The target is a DUF2922 domain-containing protein from Sporolactobacillus, or possibly one domain of it.

Target sequence: MKRLNLVFLNQQGKSVTLTLNDPVEPADPAAIKAAMAEIVTQNVFISTGGELTQAKSARISENITTPISIA

The site spans helix, strand and loop, and the binder is a 114-residue nanobody, numbered sequentially.

Starting sequence: QVQLVETGGGLVQPGGSLRLSCTASGFDVRYKNMTWYRQAPGKQRELVAVILFYGSEANYTDSVRGRFTISRDNTKNMVYLQMNSLKPEDTAVYYCNVLSNGSWGQGTQVTVSS

Backbone model:
Amino acid sequence: MKRLNLVFLNQQGKSVTLTLNDPVEPADPAAIKAAMAEIVTQNVFISTGGELTQAKSARISENITTPISIA
Amino acid sequence: QVQLVETGGGLVQPGGSLRLSCTASGFDVRYKNMTWYRQAPGKQRELVAVILFYGSEANYTDSVRGRFTISRDNTKNMVYLQMNSLKPEDTAVYYCNVLSNGSWGQGTQVTVSS
């Protein structure tokens, strides 16, 4: 399962990550940047350290689990 | 051309449920932060719910948290608002939009009265 991690800064300068499941691929950097800017500008999510103030980065991550037999 | 058409409103008794639908054309709802707003008579339009682009992450105004659920169907290019445990104070015209507040549609009237 792939996830889109959106990293923002809050009012205290701390990083806050919002994680979105099942990102559309291939990624559209301009669309992601615009959507993150809307989240900051419209102030629709508040962290424990205050409002989100800046979009910092975005990345797609995937966890891969490989079982190791010990039988 | 971007269009948003809201449907599913109606008259319902307190405690009832309604499901609102928003049909989008001219853009793909998958890539947009989508919202529901409402406007009661004589009041300003207020944000009710937002669902973030790509996924199902959502947030709600406090007065509807736990009762309303925003969702989207990317294959039909639609956004939904499931409204449960409706109260008279939920009476309003409901509008869907992109978070950046594009052009407003006609909305759909929800009336909750005993």

All structures and binding effects here are predictions, not measurements, and may be mistaken. Edited residues belong to the binder, and the residues they touch to the target. The parent sequence is the best design so far.

## Design 1

Problem: In CDR2, Gly55 grazes target Asn21. What does glycine 55 to threonine do?

Solution: It brings a predicted loss, with no reliable pose. The loop may need glycine's flexibility or small size.

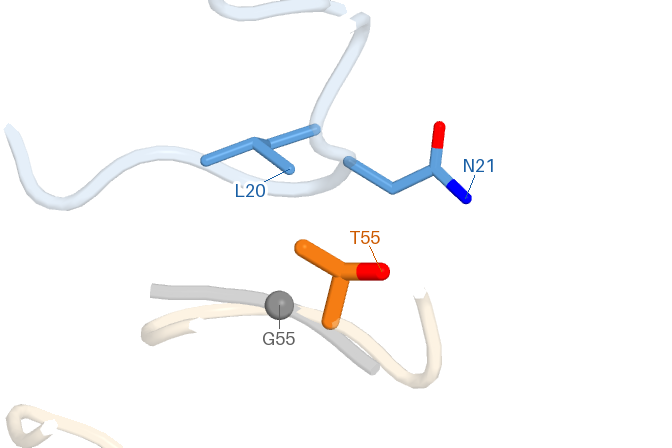
Glycine 55 to threonine near target Leu20 and Asn21, with old side chains gray, new ones orange and target residues blue. Throughout, dashed lines are the polar contacts of just the one model drawn; a bond that most other predictions lack is treated as absent in the text.

## Design 2

Problem: Tyr31 in CDR1 touches Val24; Phe53 in CDR2 sits among Leu4, Leu6, Leu20, Ile32 and Ala35. What about tyrosine 31 to arginine with phenylalanine 53 to tyrosine?

Solution: The pair scores below the parent sequence, its placement uncertain. A hydroxyl may suit that hydrophobic pocket poorly, though neither edit is isolated here.

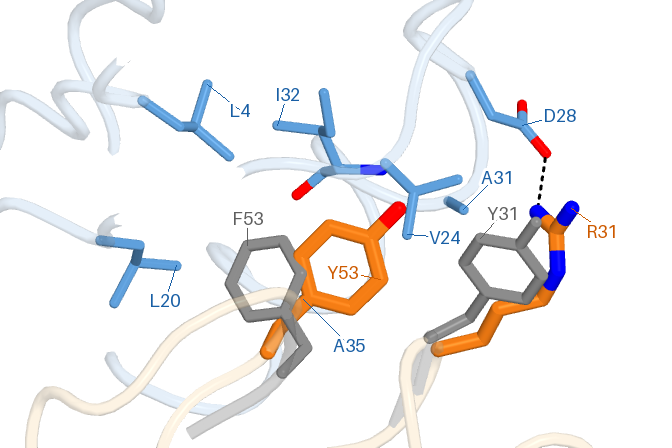
Edits to Arg31 and Tyr53, with target Leu4, Val24 and Ile32.

## Design 3

Problem: Asn33 in CDR1 hydrogen-bonds to Glu38 and the Ala35 backbone, and touches Ile39. How does asparagine 33 to threonine fare?

Solution: It comes out behind in the prediction, without a settled pose. Threonine may be too short to bridge both partners.

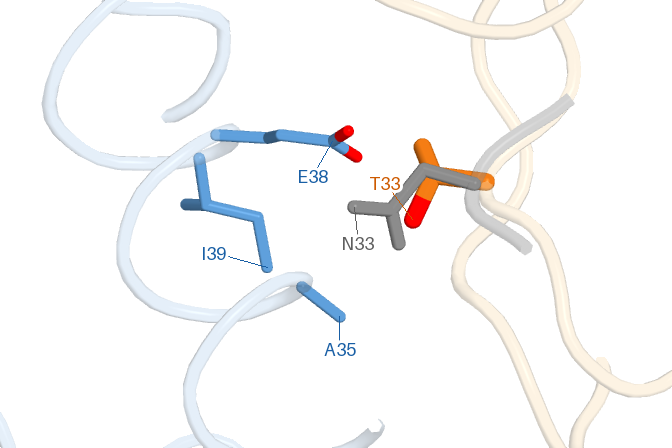
Asparagine 33 to threonine beside target Ala35, Glu38 and Ile39.

## Design 4

Problem: Leu52 contacts Leu20, Ile39 and Phe45, Gly55 brushes Asn21, and Ser100 in CDR3 hydrogen-bonds to Glu38. What follows from leucine 52 to glutamate, glycine 55 to glutamine and serine 100 to glycine?

Solution: A large predicted loss follows, with no dependable pose. Burying charge among hydrophobic residues is one plausible cause.

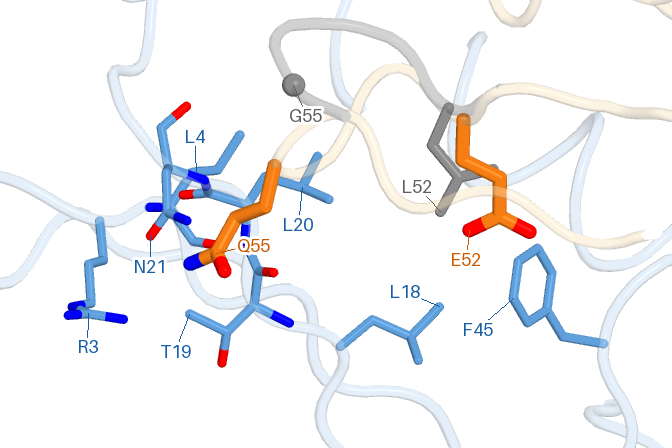
Edits to Glu52 and Gln55, overlaid on the earlier pose near target Leu20, Asn21 and Phe45.

## Design 5

Problem: Tyr31 rests against Val24. What happens with tyrosine 31 to threonine?

Solution: The design scores about level, and the parent sequence stays. Thr31 makes no lasting contact, suggesting that the ring contributes little.

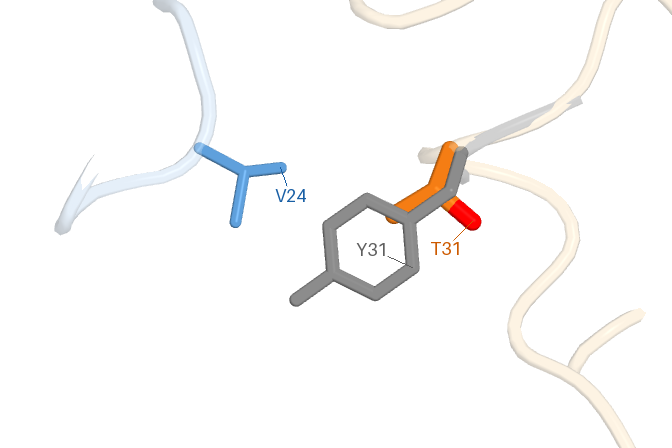
Tyrosine 31 to threonine beside target Val24.

## Design 6

Problem: Phe53 fills the hydrophobic pocket, while Tyr54 touches Leu4, Pro23, Val24 and Ile32. What of phenylalanine 53 to arginine with tyrosine 54 to aspartate?

Solution: They score far below the parent sequence and cannot be placed confidently. Charged groups probably replace the rings poorly on this nonpolar surface.

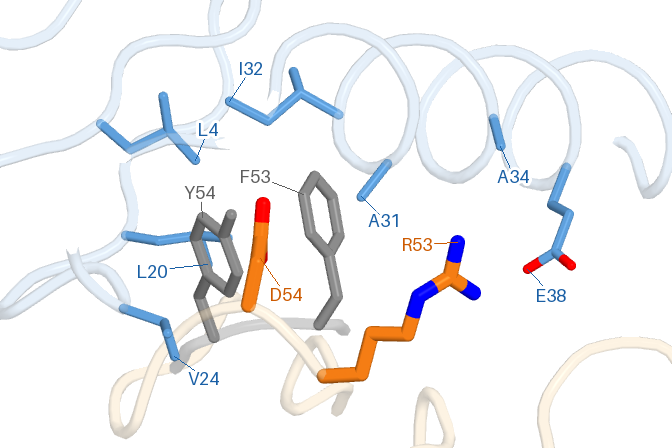
Edits to Arg53 and Asp54, with target Leu4, Val24 and Ile32.

## Design 7

Problem: Glu57 in CDR2 lies against Leu20. How does glutamate 57 to leucine fare?

Solution: It gives a predicted gain and joins the parent sequence. Leu57 touches Leu18, Leu20 and Phe45, probably extending the hydrophobic interface where a carboxylate fits poorly.

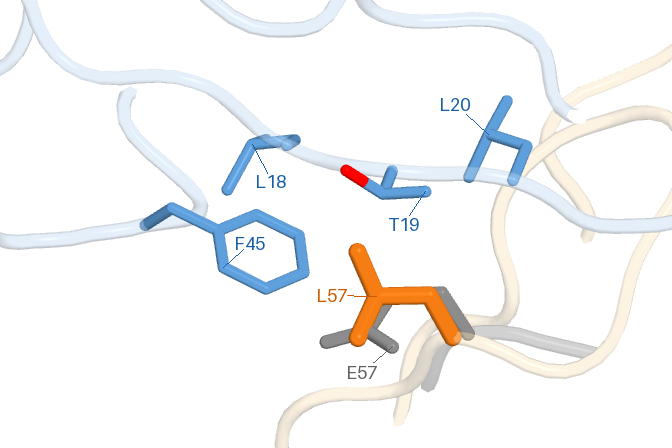
Glutamate 57 to leucine among target Leu18, Leu20 and Phe45.

## Design 8

Problem: Gly55 lightly touches Asn21. What does glycine 55 to lysine do?

Solution: The predicted loss is large and the pose unresolved. As with threonine, the side chain may crowd or strain the loop.

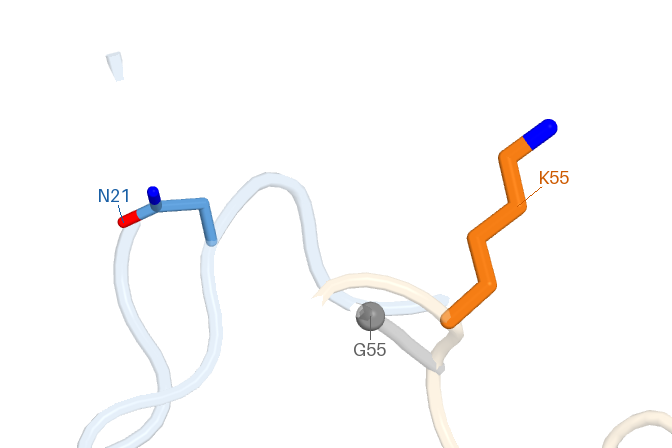
Glycine 55 to lysine beside target Asn21.

## Design 9

Problem: Asn33 bonds to Ala35 and Glu38, while Leu52 and Leu57 share Leu20 and Phe45. What about asparagine 33 to leucine, leucine 52 to isoleucine and leucine 57 to glutamate?

Solution: The design comes out far behind in the prediction, lacking a reliable pose. Removing hydrogen-bonding groups and undoing the Leu57 gain may both contribute.

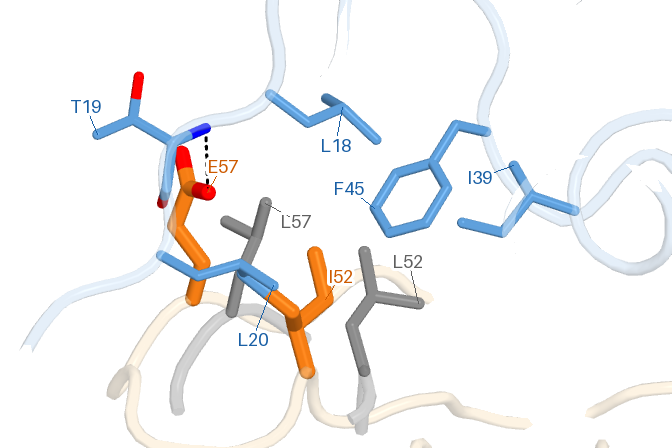
Edits to Ile52 and Glu57, with target Leu20, Ile39 and Phe45.

## Design 10

Problem: Ser100 touches and hydrogen-bonds to Glu38. What follows from serine 100 to glycine alone?

Solution: It scores below the parent sequence. Gly100 only skims Glu38 and Gln42, and binder Asn33 also loses its Glu38 bond, so serine may support a shared polar network.

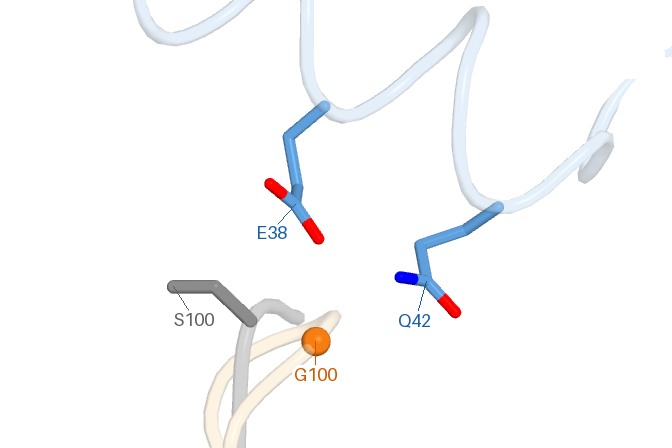
Serine 100 to glycine near target Glu38 and Gln42.

## Design 11

Problem: Tyr31 touches Val24; Lys32 in CDR1 and Gly102 in CDR3 have no steady partners. What of tyrosine 31 to serine, lysine 32 to arginine and glycine 102 to aspartate?

Solution: The design comes out ahead in the prediction, and all three edits are kept. Arg32 forms a salt bridge with Glu38, while binder Ser100 shifts its hydrogen bond to Gln42. Ser31 and Asp102 make no lasting contact, so the bridge is a likely contributor, though never tested alone.

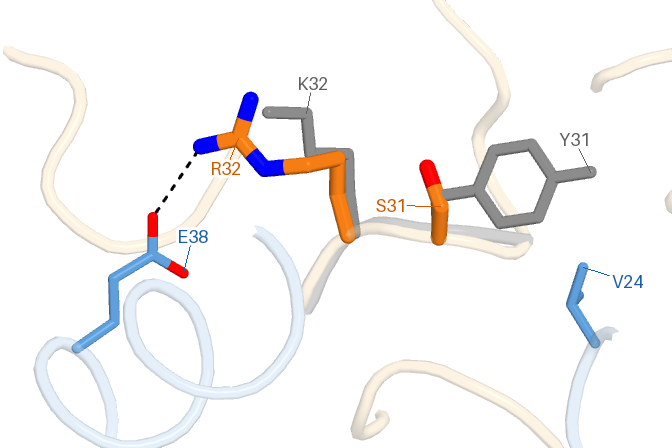
Edits to Ser31 and Arg32, with target Val24 and Glu38.

## Design 12

Problem: Tyr54 now contacts Leu4, Pro23 and Val24. What happens with tyrosine 54 to asparagine?

Solution: The result is a predicted loss. Asn54 keeps the same partners, so contacts alone do not explain it; perhaps a ring covers them better.

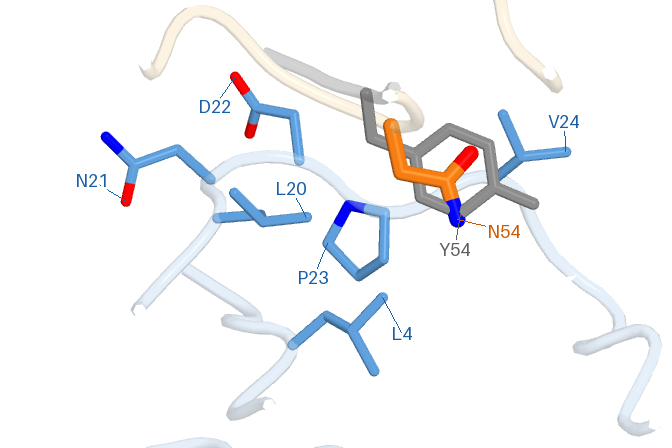
Tyrosine 54 to asparagine against target Leu4, Pro23 and Val24.

## Design 13

Problem: Leu52 and Phe53 meet the hydrophobic patch around Leu20, and Ser100 bonds to Gln42. How do leucine 52 to phenylalanine, phenylalanine 53 to tryptophan and serine 100 to valine fare?

Solution: They score far below the parent sequence, with no clear pose. Larger rings may overfill the site, and valine lacks serine's hydroxyl.

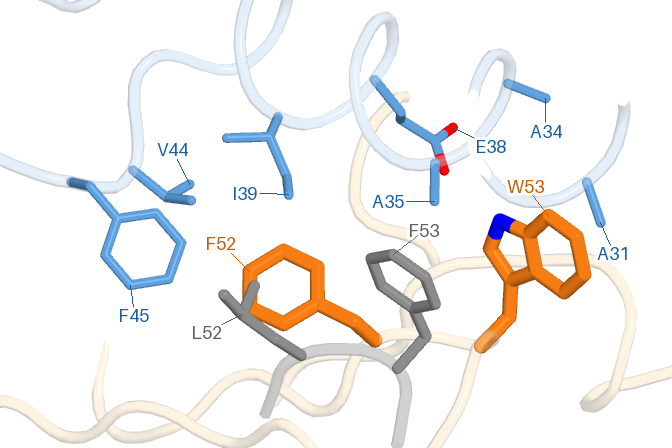
Edits to Phe52 and Trp53, with target Ala35, Ile39 and Phe45.

## Design 14

Problem: Asn33 bonds to Ala35 and Glu38, Tyr54 covers Pro23 and Val24, and Leu57 meets Leu18, Leu20 and Phe45. What about asparagine 33 to isoleucine, tyrosine 54 to arginine and leucine 57 to tyrosine?

Solution: A large predicted loss results, and placement is uncertain. Both hydrogen bonding and packing may suffer, but the effects cannot be separated.

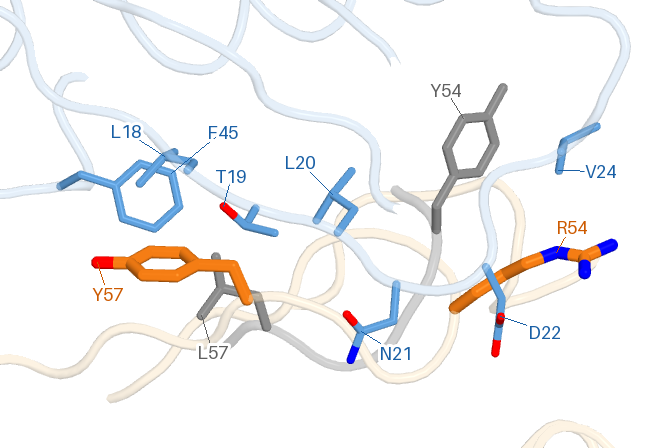
Edits to Arg54 and Tyr57, with target Leu18, Val24 and Phe45.

## Design 15

Problem: Leu99 in CDR3 lies against Glu38, Gln42 and Val44. What does leucine 99 to asparagine do?

Solution: It comes out far behind in the prediction. Asn99 hardly reaches Glu38; binder Leu57 loses Leu18 and Ser100 its Gln42 bond, although binder Leu47 and Val50 gain contacts. Leucine's nonpolar packing probably helps orient the whole nanobody.

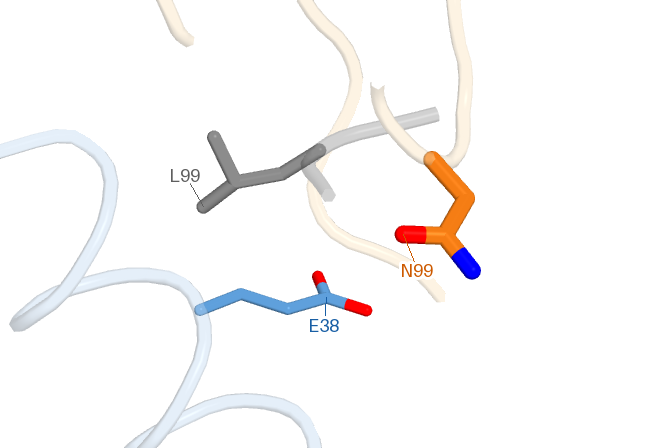
Leucine 99 to asparagine near target Glu38, with the old binder overlaid on the new pose.

## Design 16

Problem: Neither Asp28 in CDR1 nor Asn101 in CDR3 steadily touches the target. What follows from aspartate 28 to threonine with asparagine 101 to serine?

Solution: The pair scores above the parent sequence and is kept. Neither new residue makes steady contact, but binder Arg30 gains a salt bridge with Asp22 and a hydrogen bond to the Pro23 backbone, and binder Tyr54 reaches Asp22. The effect seems indirect, perhaps through loop shape or charge.

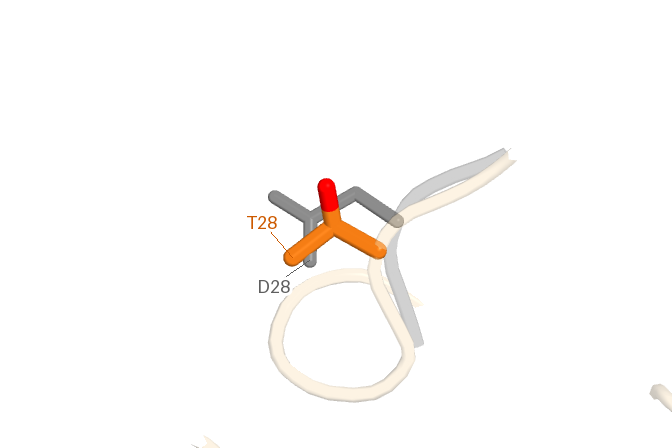
Aspartate 28 to threonine, with no target residue close enough to draw.

## Design 17

Problem: Phe53 still contacts Leu4, Leu6, Leu20, Ile32 and Ala35. How does phenylalanine 53 to tyrosine fare alone?

Solution: The predicted loss is large. Tyr53 touches Ala31, Ile32 and Ala35 on the helix but leaves the strand leucines, and binder Arg30 and Asn74 lose hydrogen bonds to Pro23 and Asp22, respectively. The pocket probably cannot accommodate the hydroxyl.

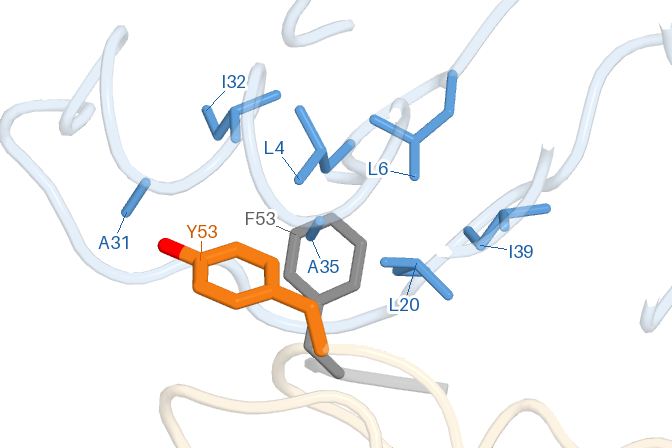
Phenylalanine 53 to tyrosine among target Leu4, Leu6, Leu20, Ala31 and Ile32.

## Design 18

Problem: Leu52 and Phe53 share Leu20, while Asn59 in CDR2 bonds to the Val44 backbone and touches Phe45. What of leucine 52 to isoleucine, phenylalanine 53 to aspartate and asparagine 59 to aspartate?

Solution: The design scores far below the parent sequence, without a trustworthy pose. Charge in the pocket is a likely cause, though any of the edits could contribute.

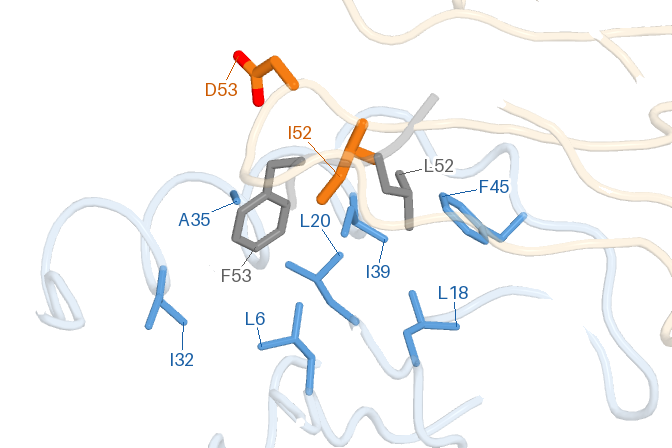
Edits to Ile52 and Asp53, with target Leu6, Leu20 and Ile39.

## What the target wants

Design 16 is the overall best, scoring far above the start. It carries Thr28, Ser31, Arg32, Leu57, Ser101 and Asp102.

Final sequence: QVQLVETGGGLVQPGGSLRLSCTASGFTVRSRNMTWYRQAPGKQRELVAVILFYGSLANYTDSVRGRFTISRDNTKNMVYLQMNSLKPEDTAVYYCNVLSSDSWGQGTQVTVSS

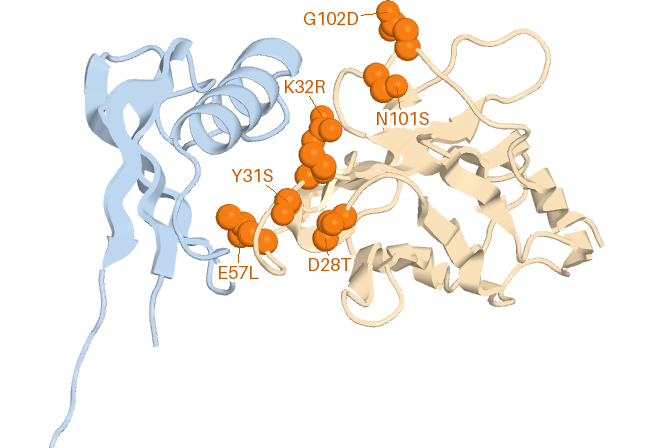
The final complex, with the target pale blue, the binder pale orange and side chains that differ from the start as orange spheres.

The predictions favor a closely fitted hydrophobic center: binder Phe53 in the pocket between strands and helix, Leu52 and Leu57 over target Leu20 and Phe45, Tyr54 against target Pro23 and Val24, and Leu99 against target Val44.

Around it, they favor polar partners: binder Arg32 and Asn33 for Glu38, Ser100 for Gln42, Arg30 for Asp22, and Asn59 for the Val44 backbone, though of these only Asn33 and Ser100 are tested singly. Binder position 31 tolerates a small side chain.

They disfavor replacing binder Gly55, adding a hydroxyl at 53, or putting a small polar residue at 54 or 99. Combined edits also suggest avoiding charge at 52 to 54 and extra bulk at 52 and 53.